Fitting a nanobody to a bacterial phosphoesterase

How does a protein grip a surface where greasy side chains lie beside charged ones? Covering the greasy ones usually pays, while burying a charge costs energy unless a partner replaces the lost water. That was the problem posed by this phosphoesterase from Gammaproteobacteria, where hydrophobic strand residues adjoin a largely acidic loop.

The target sequence was: MKIGLLADTHMPGSIRELWPQVYDAFSGVDHILHAGDLHTLEVVDELGKLAPTIVSRGNGDAGIIDERIEDTWIMEWEGIRLAMIHHFPTPGKKPAEIIEAKIDRLFDRDRPDVIVYGHTHDESIHLHRDVLLVNPGSPTLPKNQSTRRGTIGLLDIEAGHVTASLFQITEGGIADHPVYTPVVRQPAG

The binder, a nanobody, started as: EVQLVESGGRLVRTGGSLRLSCAASGFTFSDYKMGWFRQAPGKEREVVAAIFIDGGVRWHADFVKGRFTISRDNAKNTVYLQMNSLKPEDTAVYYCAALPADGSAKDAEYWGQGTQVTVSS

Predicted starting complex, target first:
């Protein structure tokens, strides 16, 4: 199972349409997860043509009533529990205890295997204990100056393993991220 | 011929519970998102809940969260709405609809005829 990840598109204020490279990269994925800050439903409609698309509500999405948009999503695919939420503390910038306490507060007894989040426009992958934490960044308004056209993410679920990957958008297509290599979460023992 | 047939609507007291069912035929049920909508007299029709094709992704409108639960049984071509802690404001005709997997509630392709739910004081 392949899952396309993006966040913080801020359209049409940022750019009028997503880069064609994003649509090419998400061709053939089973689901698309958008971690919030759409500003308009049109981006969800266009992504929906490729795969079923759901969105975690961001700050710019207040008041949108749509069945594809919710504050927090929890789903289970191929035995992997995934959560998506717009706001989450950045691993590595906060102590591990703060990250753990936030997971417990948000999810309690339904601890996810993967959390997809956004908001900061600052892409990252972290493996926090048994939880894979992924911020795909923004494909339109990146904070990271070395990935100026923005970033997207991909999850690959196979045989109980989850691989998170980040990619930068270039003029010629999608390329490997200059800092983040793929991170694998192995099945829980 | 495509058919969506709602059932289970009736008169209940405030605080009561009710389960709606929608039986589908004439299309590939497992390829569609399913939704429940409602329309009170003099009001516009509004989406209440939706469930995606695999049943693992569910959405509920804020005004019913914690009270209503959508579910589906693809083997029976049926979608359900469990309604708990009913209020007079929930009085409406409830419709089931088939939604395209690549679209939203506004793109509903097939509609049922509706079932009346009345919540008394």
């Amino acid at each position: 199972m392949k899952i396309g990840l993006l966040a913080d598109t801020h359209m049409p204020g940022s750019i009028r349409e997503l880069w064609p490279q994003v649509y090419d990269a998400f061709s053939g994925v089973d689901h698309i997860l958008h971690a919030g800050d759409l500003h308009t439903l049109e981006v969800v409609d266009e992504l929906g043509k490729l795969a079923p698309t759901i969105v975690s509500r961001g700050n710019g999405d207040a008041g949108i009533i749509d069945e594809r948009i919710e504050d927090t999503w929890i789903m289970e695919w191929e035995g992997i529990r995934l959560a998506m939420i717009h706001h989450f503390p950045t691993p590595g910038k906060k102590p591990a205890e703060i990250i753990e306490a936030k997971i417990d507060r948000l999810f309690d007894r339904d601890r996810p295997d993967v959390i997809v989040y956004g908001h900061t426009h600052d892409e990252s992958i972290h493996l926090h204990r048994d939880v894979l934490l992924v911020n795909p960044g923004s494909p339109t308004l990146p904070k990271n100056q070395s990935t100026r056209r923005g970033t997207i993410g991909l999850l690959d679920i196979e045989a109980g393993h989850v691989t998170a990957s980040l990619f930068q958008i270039t003029e010629g297509g999608i390329a490997d991220h200059p800092v983040y290599t793929p991170v694998v979460r192995q099945p829980a023992g | 011929e495509v058919q969506l047939v709602e059932s289970g609507g009736r008169l209940v007291r405030t605080g009561g519970s009710l389960r709606l069912s929608c039986a589908a035929s004439g299309f590939t049920f497992s390829d569609y998102k399913m939704g429940w909508f409602r329309q009170a007299p003099g009001k516009e029709r509004e989406v209440v809940a939706a469930i995606f094709i695999d049943g693992g992704v569910r959405w509920h409108a804020d005004f019913v969260k914690g009270r209503f639960t959508i579910s589906r049984d693809n083997a029976k071509n049926t979608v359900y709405l469990q309604m708990n802690s009913l209020k007079p404001e929930d009085t409406a005709v409830y419709y089931c609809a088939a939604l395209p997997a690549d679209g939203s509630a506004k793109d509903a392709e097939y509609w049922g005829q509706g079932t009346q739910v009345t919540v008394s004081s």

All structures and outcomes were computed rather than measured, each effect being judged from a predicted interface. Every mutation was in the binder, and numbering ran sequentially along each chain, without an antibody scheme.

At the start, the binder's second recognition loop, CDR2, lay against target Ile54, Trp73 and Trp77, while binder Lys33 and Lys65 paired with target Glu67 and Glu70, respectively.

The first design changed glycine 56 to leucine in CDR2 and aspartate 102 to threonine in CDR3. The pair was predicted to make a tighter binder, and this design became the current lead. Binder Leu56, like the glycine, only grazed the target. Binder Asp102 had hovered near target Asp45, Gly48 and Lys49, whereas threonine settled against Gly48. Removing a carboxylate near another acid may have helped, but neither mutation could be credited alone.

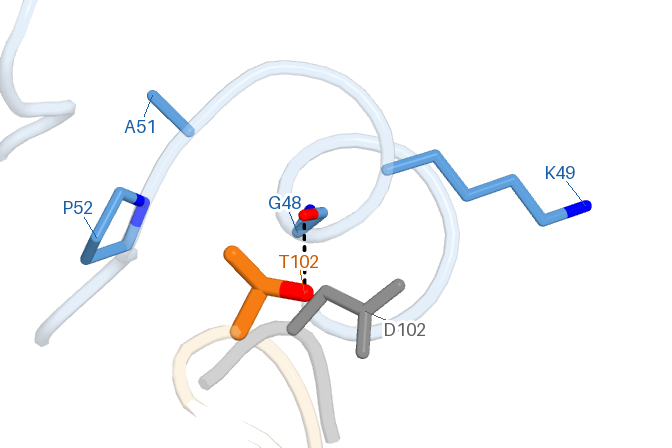
Aspartate 102 to threonine, with the old side chain gray, the new one orange, and target Gly48, Lys49, Ala51 and Pro52 blue. The close-ups each come from a single predicted structure, whose polar contacts are dashed; the discussion ignores those that don't recur across predictions.

Next came phenylalanine 52 to tryptophan and valine 57 to leucine, both in CDR2. For predicted binding they were beneficial, and both were kept. The tryptophan retained phenylalanine's contact with target Ile54 and added Glu67 and Trp73. The leucine stayed on target Trp73 and traded Trp77 for Ile54 and Met75. Fuller hydrophobic coverage plausibly outweighed losses elsewhere, including the hydrogen bond from binder Asp54 to target Trp77.

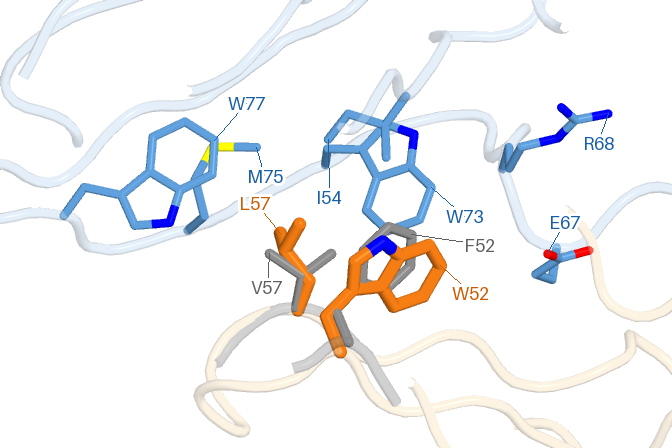
Phenylalanine 52 to tryptophan and valine 57 to leucine, with target Ile54, Glu67, Trp73 and Met75.

Glycine 103 to aspartate, in CDR3, was computed to fall far below the current lead. The glycine had brushed target Glu67 and Arg68, but the mutant could not be placed reliably. Perhaps the loop needed glycine's flexibility, or an acid was unwelcome near target Glu67.

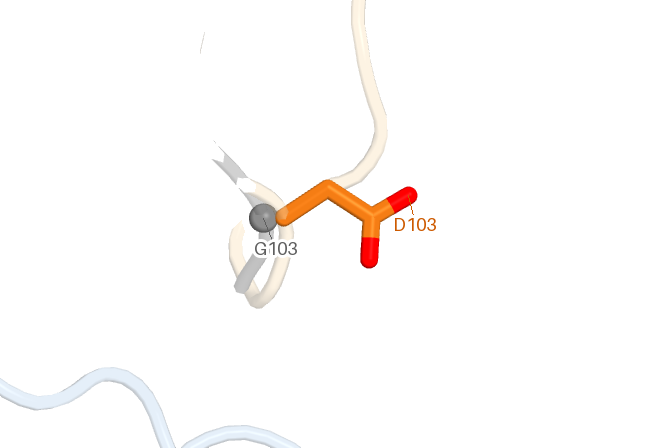
Glycine 103 to aspartate, with no target residue near enough to draw.

Combining tryptophan 59 to histidine, in CDR2, with glycine 103 to aspartate was expected to give a much looser binder than the current lead. Binder Trp59 had rested on target Asp66, Glu67 and Trp73 and hydrogen-bonded to the backbone of Ile69. No trustworthy complex emerged, but the aspartate had done that alone, so the histidine's effect stayed unknown.

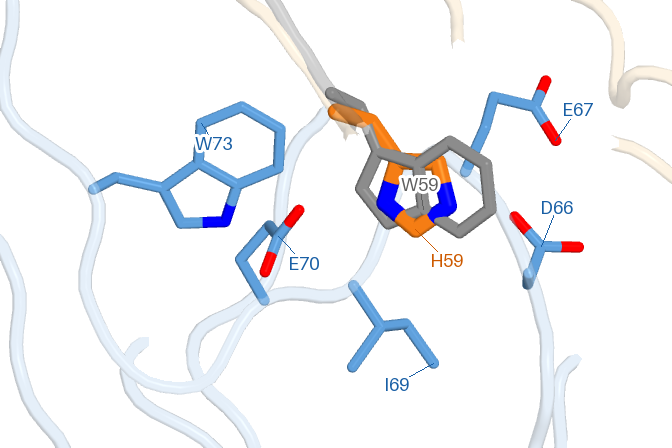
Tryptophan 59 to histidine, with target Asp66, Glu67, Ile69 and Trp73.

Threonine 102 to glycine was strongly beneficial to modelled binding, and this design became the current lead. The threonine had by then shifted onto target Ala51 and Pro52, while glycine only skimmed Gly48 and Pro52. Less contact did not explain the gain. Possibly, shedding a branched side chain let CDR3 settle more comfortably.

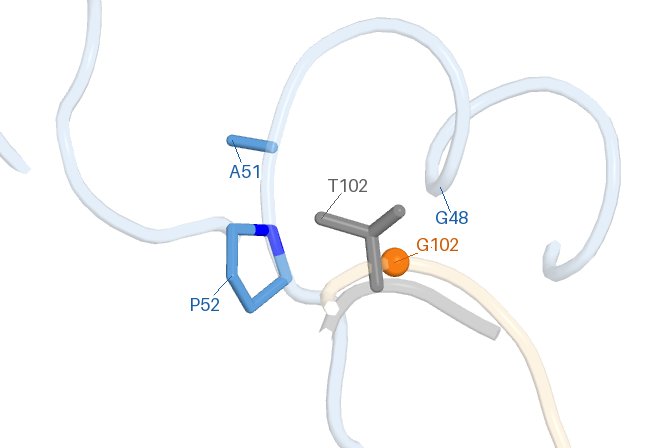
Threonine 102 to glycine, with target Gly48, Ala51 and Pro52.

Lysine 33 to tyrosine, in CDR1, landed far below the current lead in the predictions. The lysine had lain along target Glu67 and formed a salt bridge with it. With tyrosine, the binder's position became uncertain, suggesting that a bulky neutral ring could not replace that flexible positive charge.

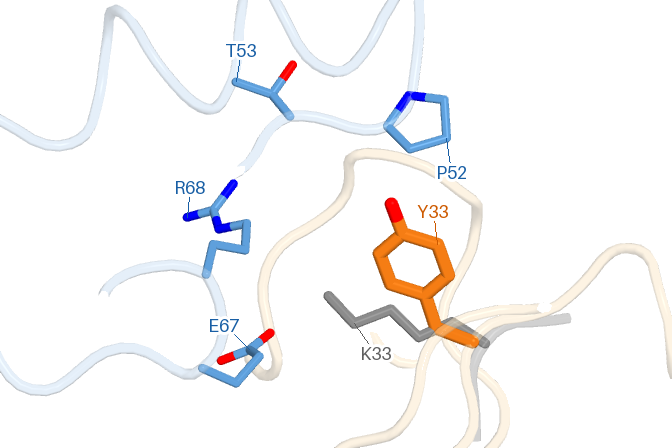
Lysine 33 to tyrosine, with target Pro52, Thr53, Glu67 and Arg68.

Lysine 33 to arginine, together with tryptophan 52 to histidine, was predicted to bind much more loosely than the current lead. Arginine preserved the salt bridge to target Glu67. Histidine, however, merely brushed target Pro52, where tryptophan had covered Ile54, Glu67, Arg68 and Trp73. Binder Lys106 also lost a salt bridge to target Asp45. The smaller ring was the likelier culprit, although the mutations were not separated.

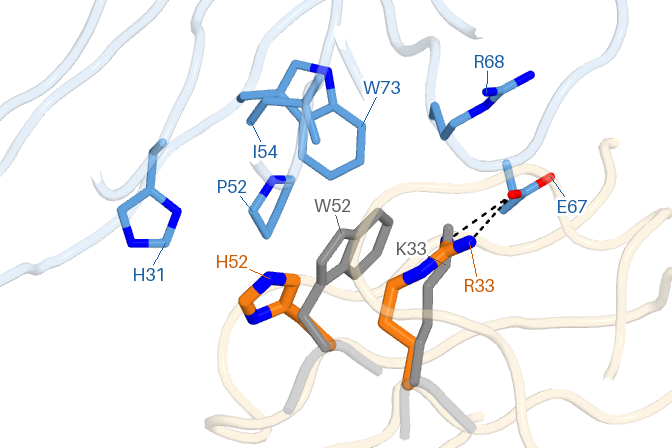
Lysine 33 to arginine and tryptophan 52 to histidine, with target Pro52, Ile54, Glu67 and Trp73.

Tryptophan 52 to tyrosine, alone, was detrimental to computed binding relative to the current lead. Tyrosine held target Ile54 but gave up Glu67, Arg68 and Trp73. Being aromatic was apparently not enough, since only tryptophan's fused rings spanned both the strands and the charged loop.

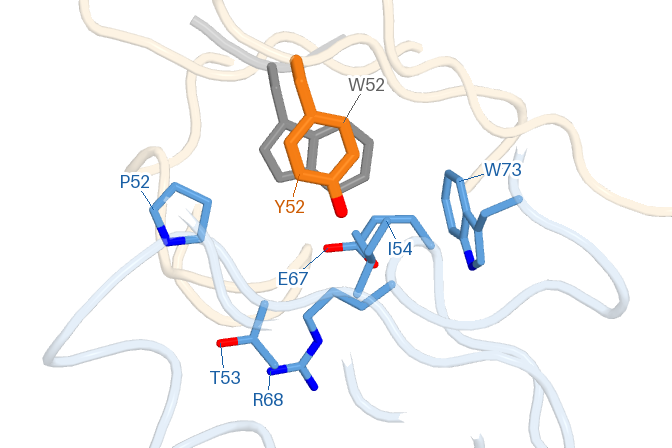
Tryptophan 52 to tyrosine, with target Ile54, Glu67, Arg68 and Trp73.

Another design paired lysine 33 to aspartate with serine 104 to arginine in CDR3. Prediction placed it far below the current lead. Binder Asp33 made no lasting contact, forfeiting the bridge to target Glu67. Binder Ser104 had leaned on target Arg68; its replacement reached target Leu41 but brought positive charge close to that same Arg68. Both mutations were poor electrostatic matches, and either could have contributed.

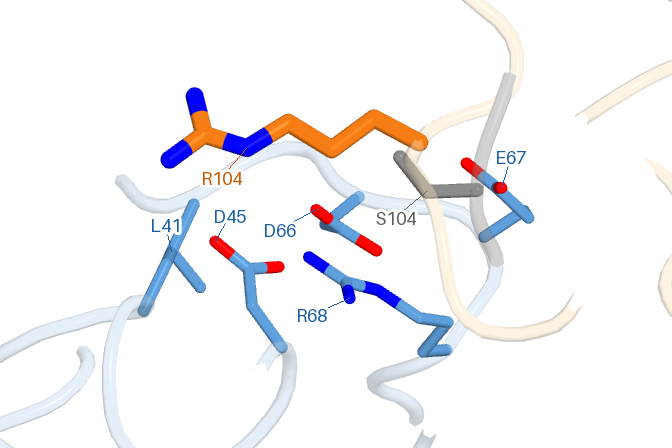
Serine 104 to arginine, with target Leu41, Asp45, Glu67 and Arg68.

Leucine 57 to isoleucine with glycine 102 to arginine was modelled as a looser binder than the current lead. Leucine had by then been touching target Ile54, Trp73, Met75 and Trp77; isoleucine, which branches nearer the backbone, kept only the tryptophans. Arginine lay against target Ala51 and Pro52, as the less favored threonine once had. Thinner packing or a crowded CDR3 could have been responsible.

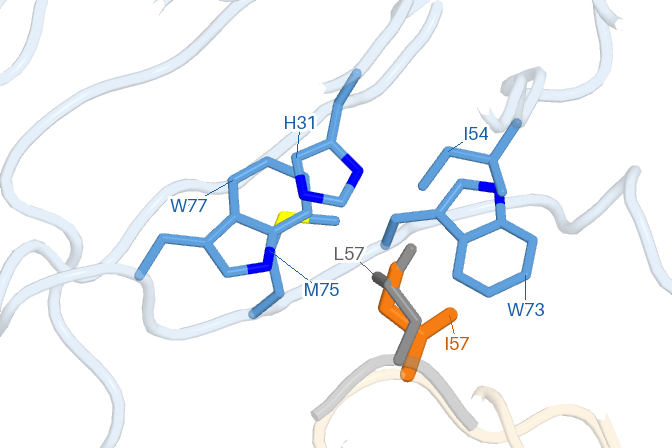
Leucine 57 to isoleucine, with target Ile54, Trp73, Met75 and Trp77.

Leucine 56 to valine was beneficial as far as predicted binding went, and it joined the current lead. Leucine had come to rest on target Trp77, whereas valine engaged Met75 as well, and binder Asp54 regained its hydrogen bond to target Trp77. The shorter side chain probably seated CDR2 more snugly on the strand.

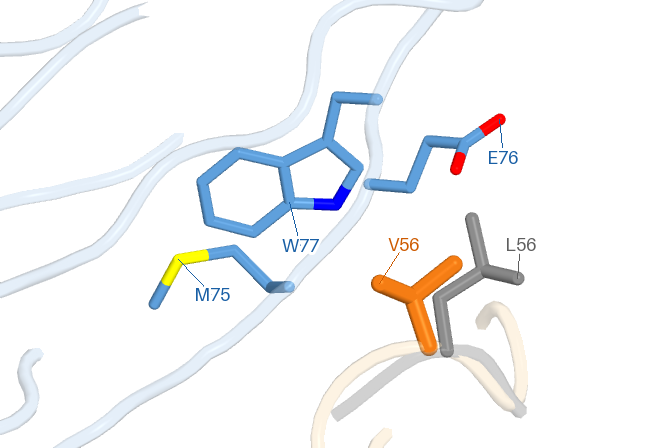
Leucine 56 to valine, with target Met75, Glu76 and Trp77.

Aspartate 54 to serine, in CDR2, was computed to rank below the current lead. The hydrogen bond to target Trp77 vanished, and serine, presumably too short, found no stable partner. Binder Asp62 also ceased to sit near the like charge of target Glu70, but any relief seemed insufficient.

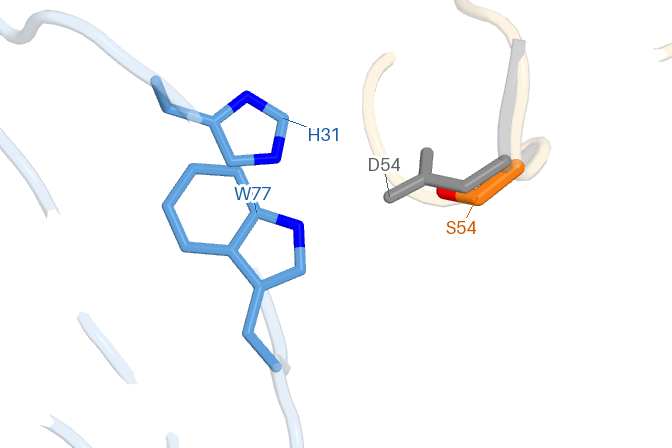
Aspartate 54 to serine, with target His31 and Trp77.

Alanine 50 to lysine, also in CDR2, was expected to make the binder far looser than the current lead. Alanine had nestled against target Glu67, so a positive charge might have looked attractive, yet no dependable binding arrangement resulted. There was probably too little room for a long side chain.

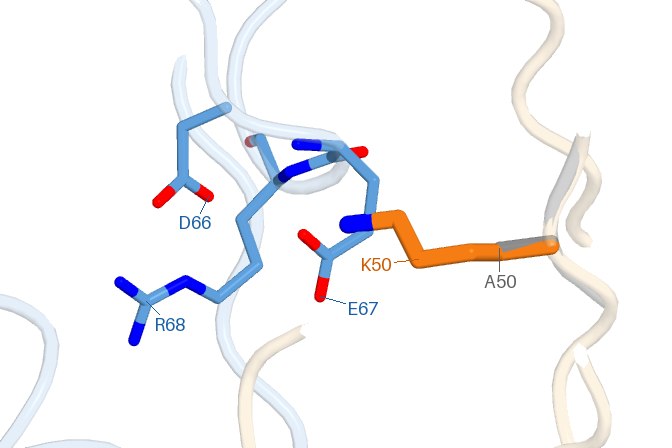
Alanine 50 to lysine, laid onto the earlier design's pose, with target Asp66, Glu67 and Arg68.

Valine 56 to tryptophan with serine 104 to tryptophan was severely detrimental to predicted binding. In the current lead, the valine had fitted against target Met75 and Trp77, and the serine against Arg68. The mutant had no convincing placement, so crowding by either large ring remained a guess.

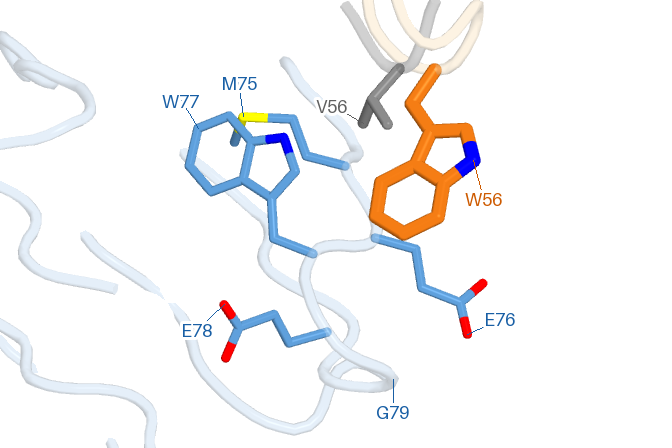
Valine 56 to tryptophan, with target Met75, Glu76, Trp77 and Glu78.

Alanine 101 to glycine, in CDR3, came out below the current lead in the calculations. Both residues only grazed target Pro52, so contacts offered no explanation. Extra flexibility may have been costly at this point in the loop.

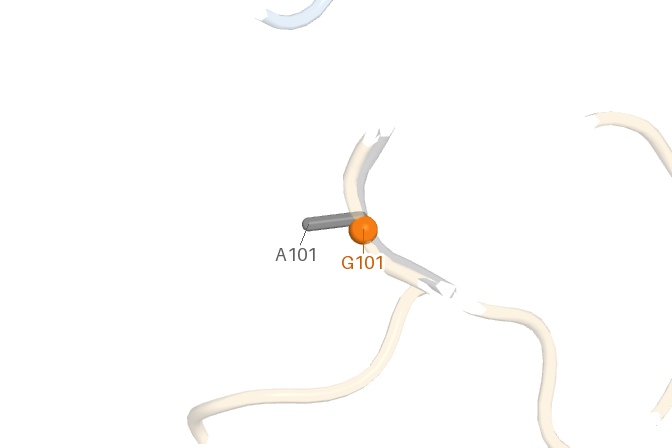
Alanine 101 to glycine, with no target residue near enough to draw.

The best design overall therefore differed from the start by phenylalanine 52 to tryptophan, glycine 56 to valine, valine 57 to leucine and aspartate 102 to glycine. It ranked far above the start, with a confidently predicted interface.

Its sequence was: EVQLVESGGRLVRTGGSLRLSCAASGFTFSDYKMGWFRQAPGKEREVVAAIWIDGVLRWHADFVKGRFTISRDNAKNTVYLQMNSLKPEDTAVYYCAALPAGGSAKDAEYWGQGTQVTVSS

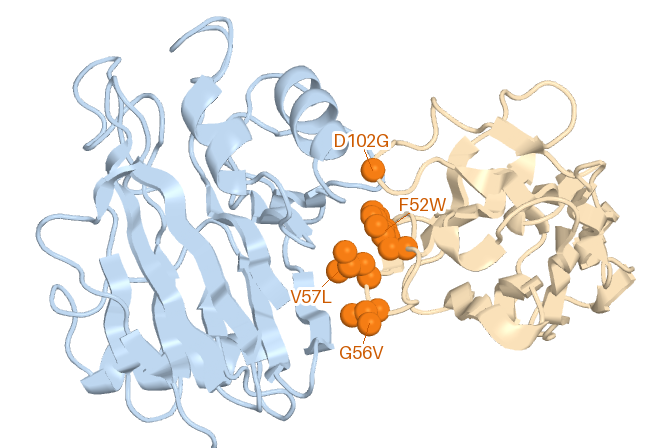
The whole final complex, with the target pale blue, the binder pale orange, and side chains differing from the start as orange spheres.

So what did this target want? The predictions favored a CDR2 shaped to its hydrophobic strands: broad Trp52 over target Ile54 and Trp73, and medium-sized aliphatic Val56 and Leu57 against target Met75 and Trp77. Binder Asp54 supplied a hydrogen-bond acceptor for target Trp77, and binder Trp59 lay across the acidic loop. That loop was met by positive charge, from binder Lys33 at target Glu67 and from the untested framework Lys65 at target Glu70.

Elsewhere on the binder, the predictions favored small residues: alanine at 50 and 101, glycine at 102 and 103, and serine at 104. They argued against losing the positive charge at 33, shrinking the ring at 52, shortening Asp54 to serine, or placing lysine at 50 or aspartate at 103. Very bulky side chains at 56 and 104 also looked best avoided, although that warning rested only on paired mutations.